The target is an L,D-transpeptidase catalytic domain-containing protein from Actinomycetes. The site is a surface of β-strands, with an exposed strand edge beside a helix. A 63-residue minibinder meets it with a short strand and two helices.

Target sequence: MLHVYVSITAQHLWECSGENLLMDSAVTTGASGFDPDYATPTGTFAISRMTRDTELVGHDRHGSWDDHVAYWMPFDDGDVGFHDASWQTFPFGTDGYLQNGSHGCVHMPTDAIAHLYKDVEVGTRVTVR

Starting binder: RRVRYRDMPPLEDALAFIQLLAEGDEPASEEYRQSFQEFLRAYPLTPEERRIARARYRAYAER

In silico complex, binder last:
Amino acid sequence: MLHVYVSITAQHLWECSGENLLMDSAVTTGASGFDPDYATPTGTFAISRMTRDTELVGHDRHGSWDDHVAYWMPFDDGDVGFHDASWQTFPFGTDGYLQNGSHGCVHMPTDAIAHLYKDVEVGTRVTVR
Amino acid sequence: RRVRYRDMPPLEDALAFIQLLAEGDEPASEEYRQSFQEFLRAYPLTPEERRIARARYRAYAER
Repeated sequence: MLHVYVSITAQHLWECSGENLLMDSAVTTGASGFDPDYATPTGTFAISRMTRDTELVGHDRHGSWDDHVAYWMPFDDGDVGFHDASWQTFPFGTDGYLQNGSHGCVHMPTDAIAHLYKDVEVGTRVTVR
Repeated sequence: RRVRYRDMPPLEDALAFIQLLAEGDEPASEEYRQSFQEFLRAYPLTPEERRIARARYRAYAER
């Protein structure tokens, strides 16, 4: 059974199949240092949908966004998920997330999320810590 | 076999995953313990680094 783990402190993701580690990648999580409401939620979730070529649209008190992503896999009631972030200008896996991270989603390099998308399915477990 | 999309040093990677496991309250299970042993073998760790990673994991498994 597949299980995806995300460490906020390490800014890193691991994909496991039972006893086997299949892949890992640096990530960028929510900008909790800029706004605590942007923190990526912690807990254990499941991927609820999987789509390609999706427009992610939203707004809040800081502004609006309309981002095209090649991969979208939400796991937290449809509000937070994995996606690629071709617009991100700082390296994945660094403390840059604190001020410049997402609105809560887990940004992945495009090649990493393409790999993950091929492996997982709706119902795949996701643990964020 | 394992594919990496990040340039993190092997020991740092292993310790980060152990720390992630320690922050949960899942008890060490046989499946979980087997995955951890296989995980360590997938890393190019020196004998000393492997000893450090095992000691860290053991400290959590014995809580």

All structures and binding outcomes here are computed, not measured. Each mutant is compared with the working design, the best binder so far; edited residues are always the binder's.

We begin with R4→K + G24→W + Q34→T. R4 rests on target D24, G24 grazes target R129, and Q34 has no stable partner. The change badly hurts predicted binding. No reliable pose emerges, so the contacts cannot tell us why.

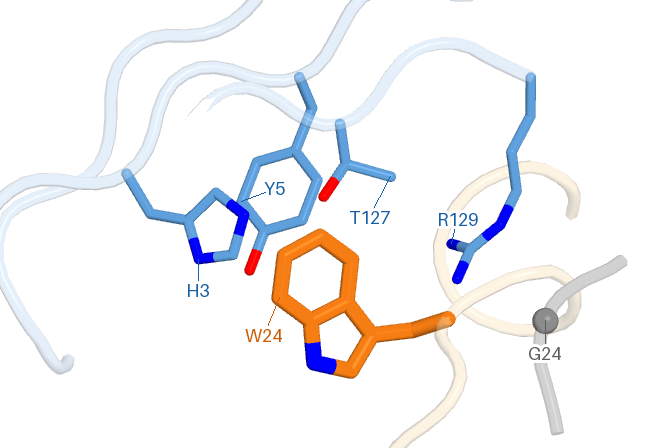
G24→W overlaid on the earlier pose, with the old residue gray, the new one orange, and target H3, Y5, T127 and R129 blue. The close-ups each come from a single predicted structure, whose polar contacts are dashed; the discussion ignores those that don't recur across predictions.

In Y5→H + E31→N, binder Y5 lies against target M23, S25, D111, A112 and H115, hydrogen-bonding to the last, while E31 is free. The pair is predicted to be strongly detrimental. The binder cannot be placed with confidence, perhaps because histidine suits that patch poorly.

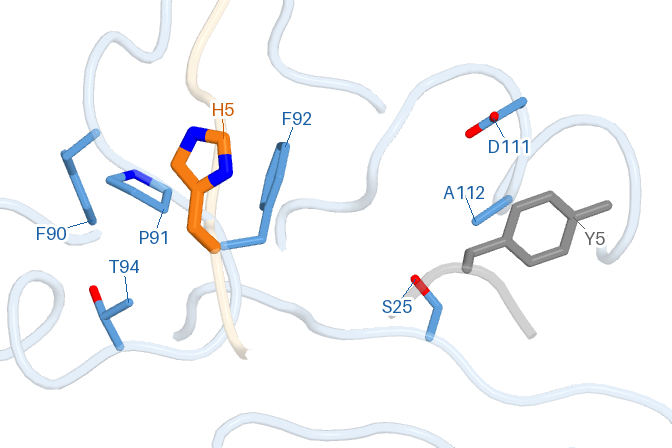
Y5→H overlaid on the earlier pose, near target S25, F92, D111 and A112.

Next is D13→L + E23→W + S35→R. D13 hydrogen-bonds to target W14 near the like-charged D24, E23 brushes target R129, and S35 touches target E19. Modelled binding is much lower. With no trustworthy pose, the cause stays open.

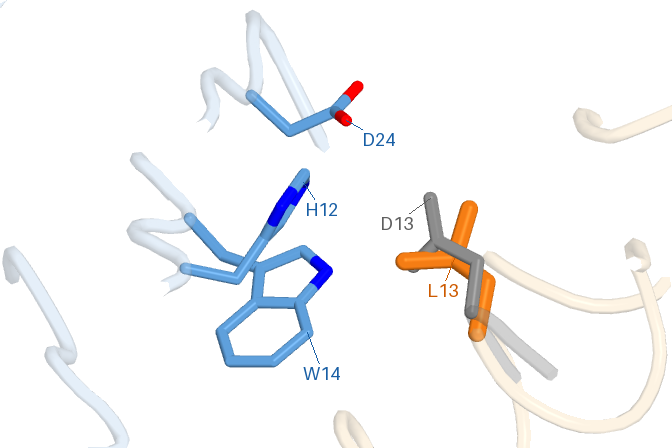
D13→L overlaid on the earlier pose, beside target H12, W14 and D24.

Y5→L + E38→G + F39→L replaces the tyrosine at the strand edge, a glutamate grazing target E19, and a phenylalanine on target L21. The change greatly helps predicted binding, and this becomes the working design. The pose shifts: L5 has no steady contact, L39 reaches target W14 as well as L21, and binder L21 and E31 engage target R129 and H3, respectively. Smaller side chains may let the helices settle better, though no single edit can take the credit.

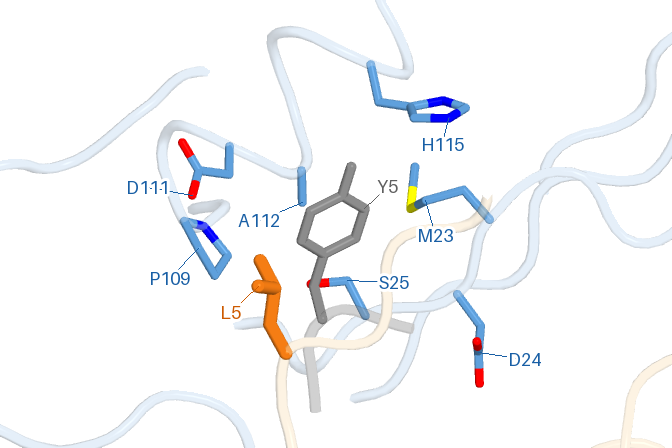
Y5→L with target M23, S25, D111, A112 and H115.

In R6→T + D13→A, R6 hydrogen-bonds to the target backbone at A10 and G93, and D13 sits near target D24. The pair is predicted to be beneficial and is carried forward. T6 lies against target H12 and S25, and binder V3 and L5 regain backbone pairing with the strand edge. Relief of acid–acid repulsion and a better-seated strand could both contribute.

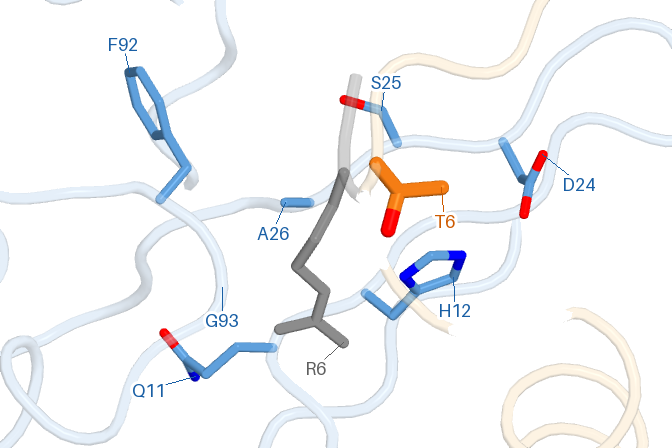
R6→T among target H12, S25, A26 and G93.

R4→K + Y43→N alters two partners of target D24: R4 forms a salt bridge, while Y43 hydrogen-bonds to it and to target W14. Computed binding is far lower. K4 now only skims D24, and N43 only skims target L21. Both probably lack the reach or geometry to hold that network.

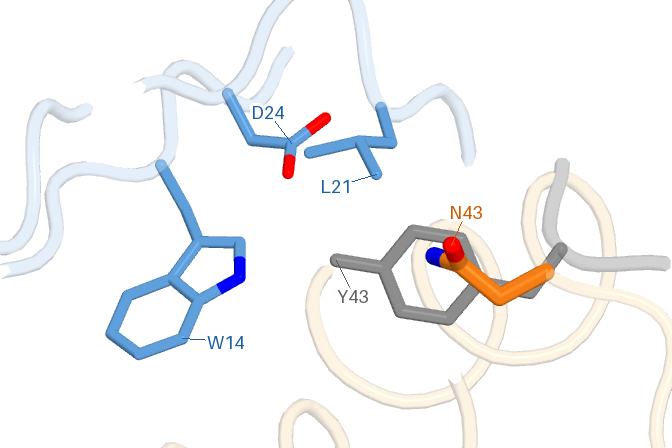
Y43→N beside target W14, L21 and D24.

With A16→L + Q34→N, the old helical residues touch target W14 and the G18–E19 loop, respectively. The change is about neutral for predicted binding. L16 adds target A10, but N34 loses G18 and binder V3 loosens, so gains and losses may cancel.

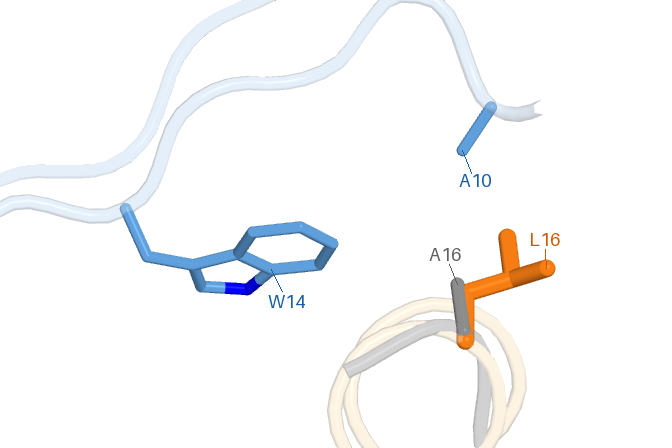
A16→L next to target A10 and W14.

F17→L + E26→P + R33→K involves a ring against target Y5 and W14, and salt bridges to target R129 and E19. These edits are expected to be highly detrimental. L17 keeps both aromatic partners, but both bridges vanish, as does binder E31's to target R125. Lost charge pairing is a plausible cause, though the smaller side chain at 17 may matter too.

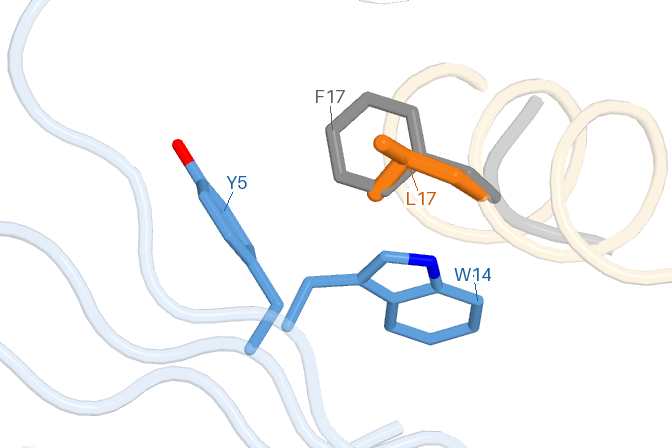
F17→L against target Y5 and W14.

In R2→H + L5→N, R2 forms a salt bridge with target D24, and L5 pairs with the strand edge while touching target S25, D111 and A112. Predicted binding holds steady. H2 hydrogen-bonds to D24 and N5 keeps the main-chain bonds, suggesting that backbone matters most at position 5 in this pose.

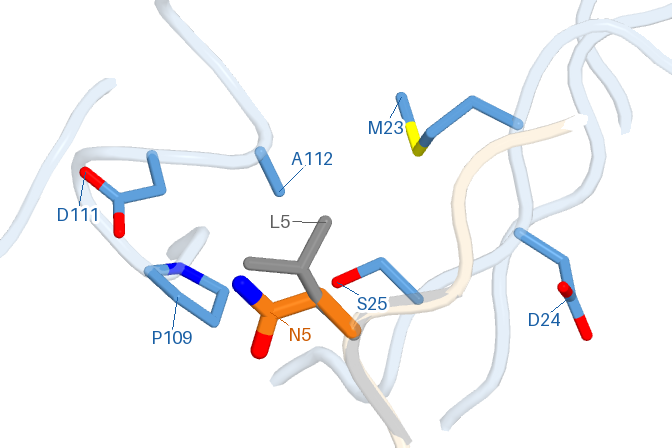
L5→N near target D24, S25, P109 and A112.

Then comes L20→F + Y43→R. L20 nestles among target Y5, V6, S7, W14 and R129, and Y43 links target W14, L21 and D24. The change hurts modelled binding. F20 trades W14 for target T127, R43 holds only D24 through a salt bridge, and binder V3 comes unpaired. Losing W14 from both sides may be the cost.

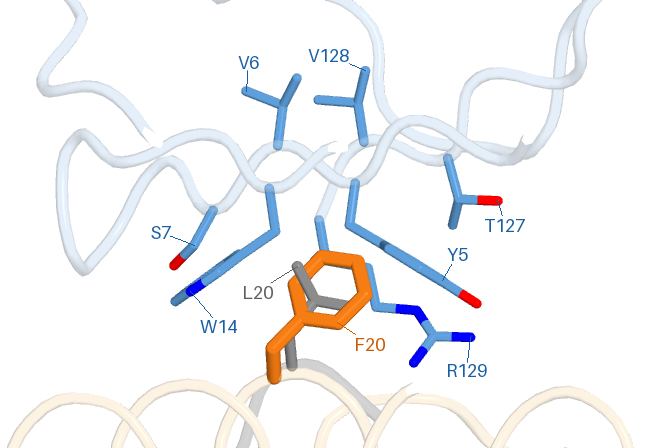
L20→F among target Y5, S7, W14, T127 and R129.

In F17→W + E31→Q + S35→T, F17 meets target Y5 and W14, E31 holds target H3 and R125, and S35 hydrogen-bonds to target Y5. The set is predicted to be detrimental. W17 keeps its partners, but the R125 bridge and the serine's hydrogen bond go, and binder L20 leaves W14. The bulkier indole may be displacing its neighbours.

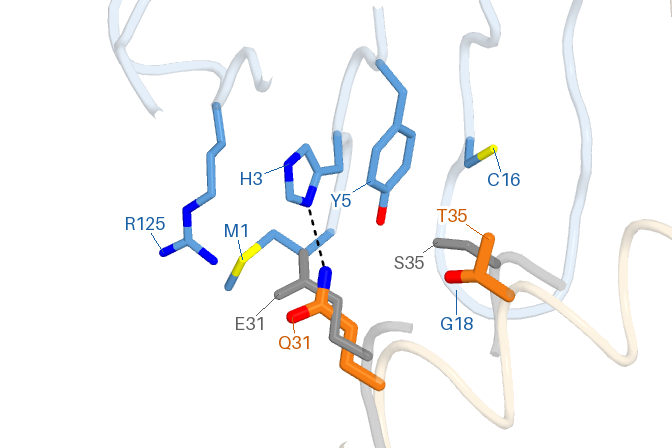
E31→Q and S35→T with target H3, Y5, C16 and R125.

R2→H + Y32→F + S35→A changes the arginine on target D24 and two residues hydrogen-bonded to target R129 and Y5. Computed binding is about the same. H2 still bonds to D24; F32 and A35 lose their hydrogen bonds but stay against target Y5 and C16, respectively. Both hydroxyls seem dispensable.

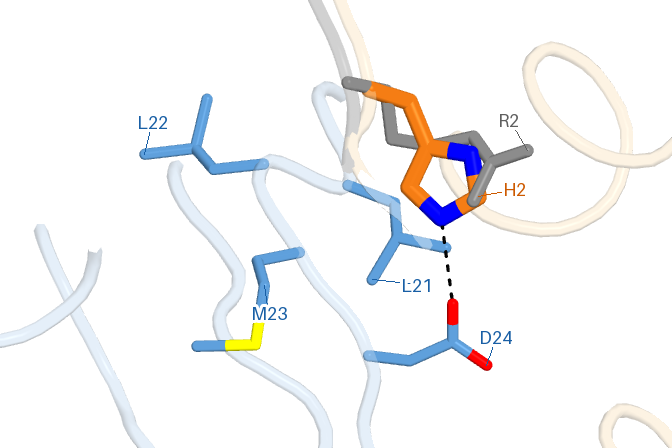
R2→H alongside target L21, L22, M23 and D24.

For M8→L + L20→R, M8 lies on target H12 and L20 occupies the patch beside target W14. The change severely hurts predicted binding. The pose moves, and neither new residue keeps a stable contact. Arginine is probably ill suited to a largely nonpolar patch next to target R129, although its effect is not isolated.

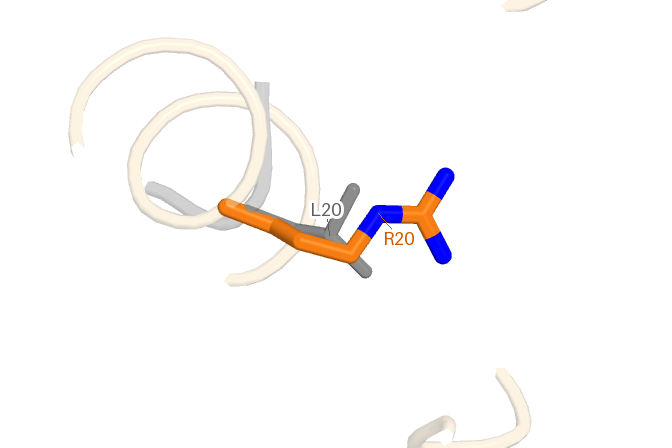
L20→R, with the old binder overlaid on the new pose and no target residue near enough to draw.

In L21→D + R33→H, binder L21 hydrogen-bonds through its backbone to target R129, and R33 pairs with target E19. The edits are predicted to be very damaging. Both positions disengage, and binder E26 and Y32 also lose R129. The new charge may disturb the end of the first helix, compounding the lost E19 bridge.

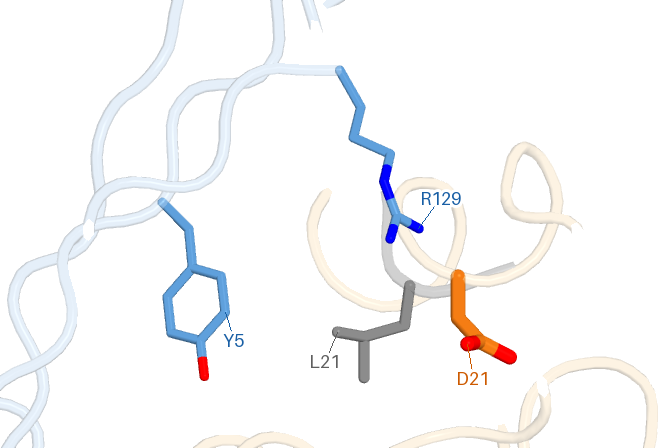
L21→D near target Y5 and R129.

V3→P + A13→S alters a valine backbone-paired with target L22 and D24, and an alanine just reaching target H12, W14 and D24. Modelled binding is essentially level. Proline, lacking an amide hydrogen, loses the L22 bond, while S13 gains one to W14 that may compensate.

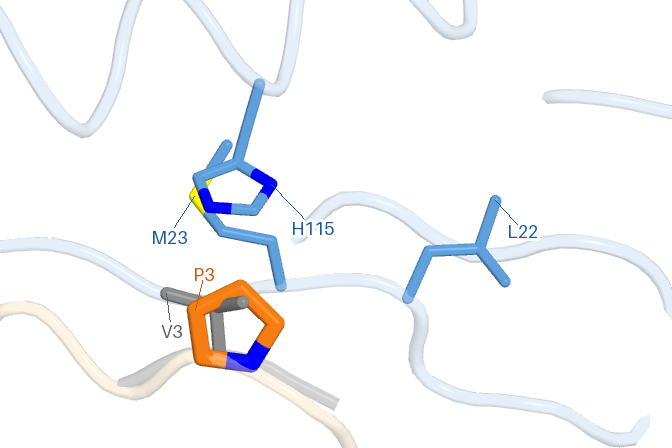
V3→P beside target L22, M23 and H115.

A13→T + F17→L + L20→F reworks the face of the first helix, where all three residues border target W14. The change sharply hurts predicted binding. T13 meets target H12, but L17 loses target Y5, F20 again leaves W14, and binder L21 and E26 release target R129. The reshaped face probably seats poorly.

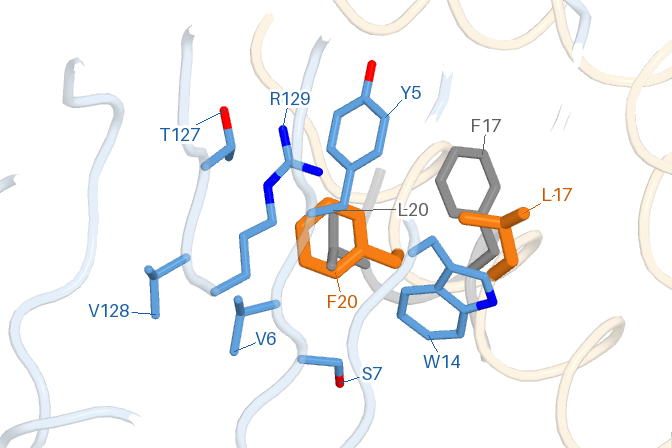
L20→F and F17→L against target Y5, W14, T127 and R129.

R2→H + L5→K revisits the arginine on target D24 and the leucine beside target D111. The pair is predicted to be neutral. H2 hydrogen-bonds to D24, and K5 keeps the strand pairing while adding a salt bridge to D111. That bridge may be worth little, or may just offset the one lost.

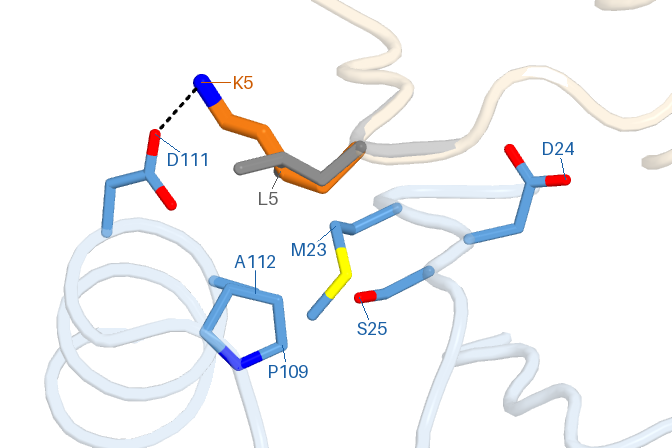
L5→K with target D24, S25, D111 and A112.

In V3→R + E31→Q, V3 pairs with the strand edge and touches target M23 and H115, while E31 holds target H3 and R125. Expected binding is steady. R3 preserves the backbone bonds and Q31 hydrogen-bonds to both partners, so a charge at 31 appears optional.

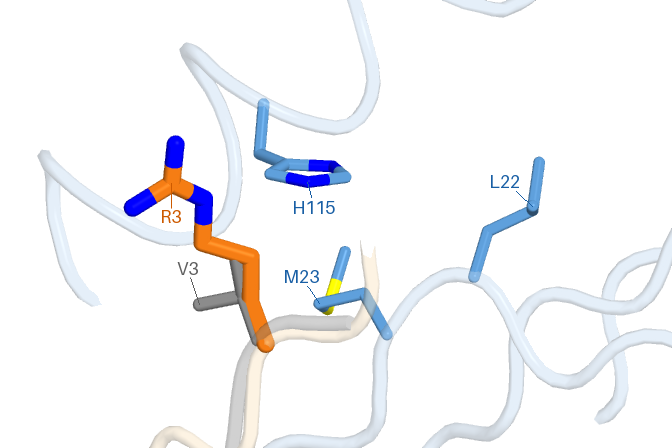
V3→R near target L22, M23 and H115.

The best design overall carries Y5→L + R6→T + D13→A + E38→G + F39→L. Its interface is confidently modelled, and it is predicted to bind far better than the start.

Final binder: RRVRLTDMPPLEAALAFIQLLAEGDEPASEEYRQSFQGLLRAYPLTPEERRIARARYRAYAER

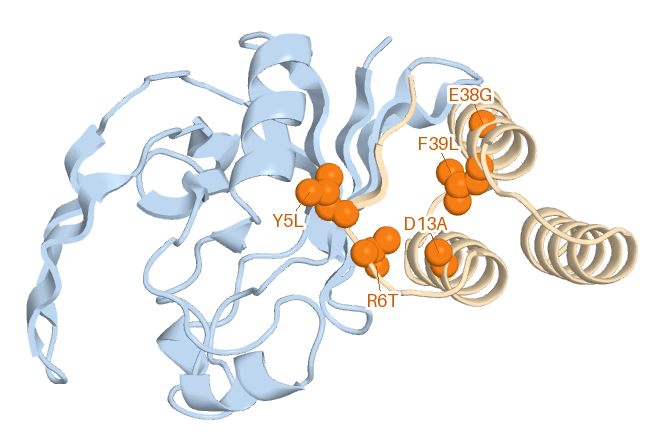
The final complex, with the target pale blue, the binder pale orange, and side chains that differ from the start as orange spheres.

The predictions favor a binder whose residues 3–5 pair with the target's L22–A26 strand edge. Once that strand is seated, side chains at 3 and 5 are flexible choices, and histidine can serve at 2. Around target Y5, W14 and L21, they favor closely fitted hydrophobic residues: binder F17, L20 and L39, with Y43 adding hydrogen bonds. Near target D24, they favor binder R4 and a small, uncharged residue at 13.

At the rim, the favored arrangement keeps binder L21's backbone and acidic E26 on target R129, basic R33 on target E19, and glutamate or glutamine at 31. Since every mutant combines edits, these assignments are inferences. The changes to avoid are those that accompany predicted losses: an aromatic or charged residue at 20, an acid at 21, resizing F17, replacing Y43, and removing several rim salt bridges at once.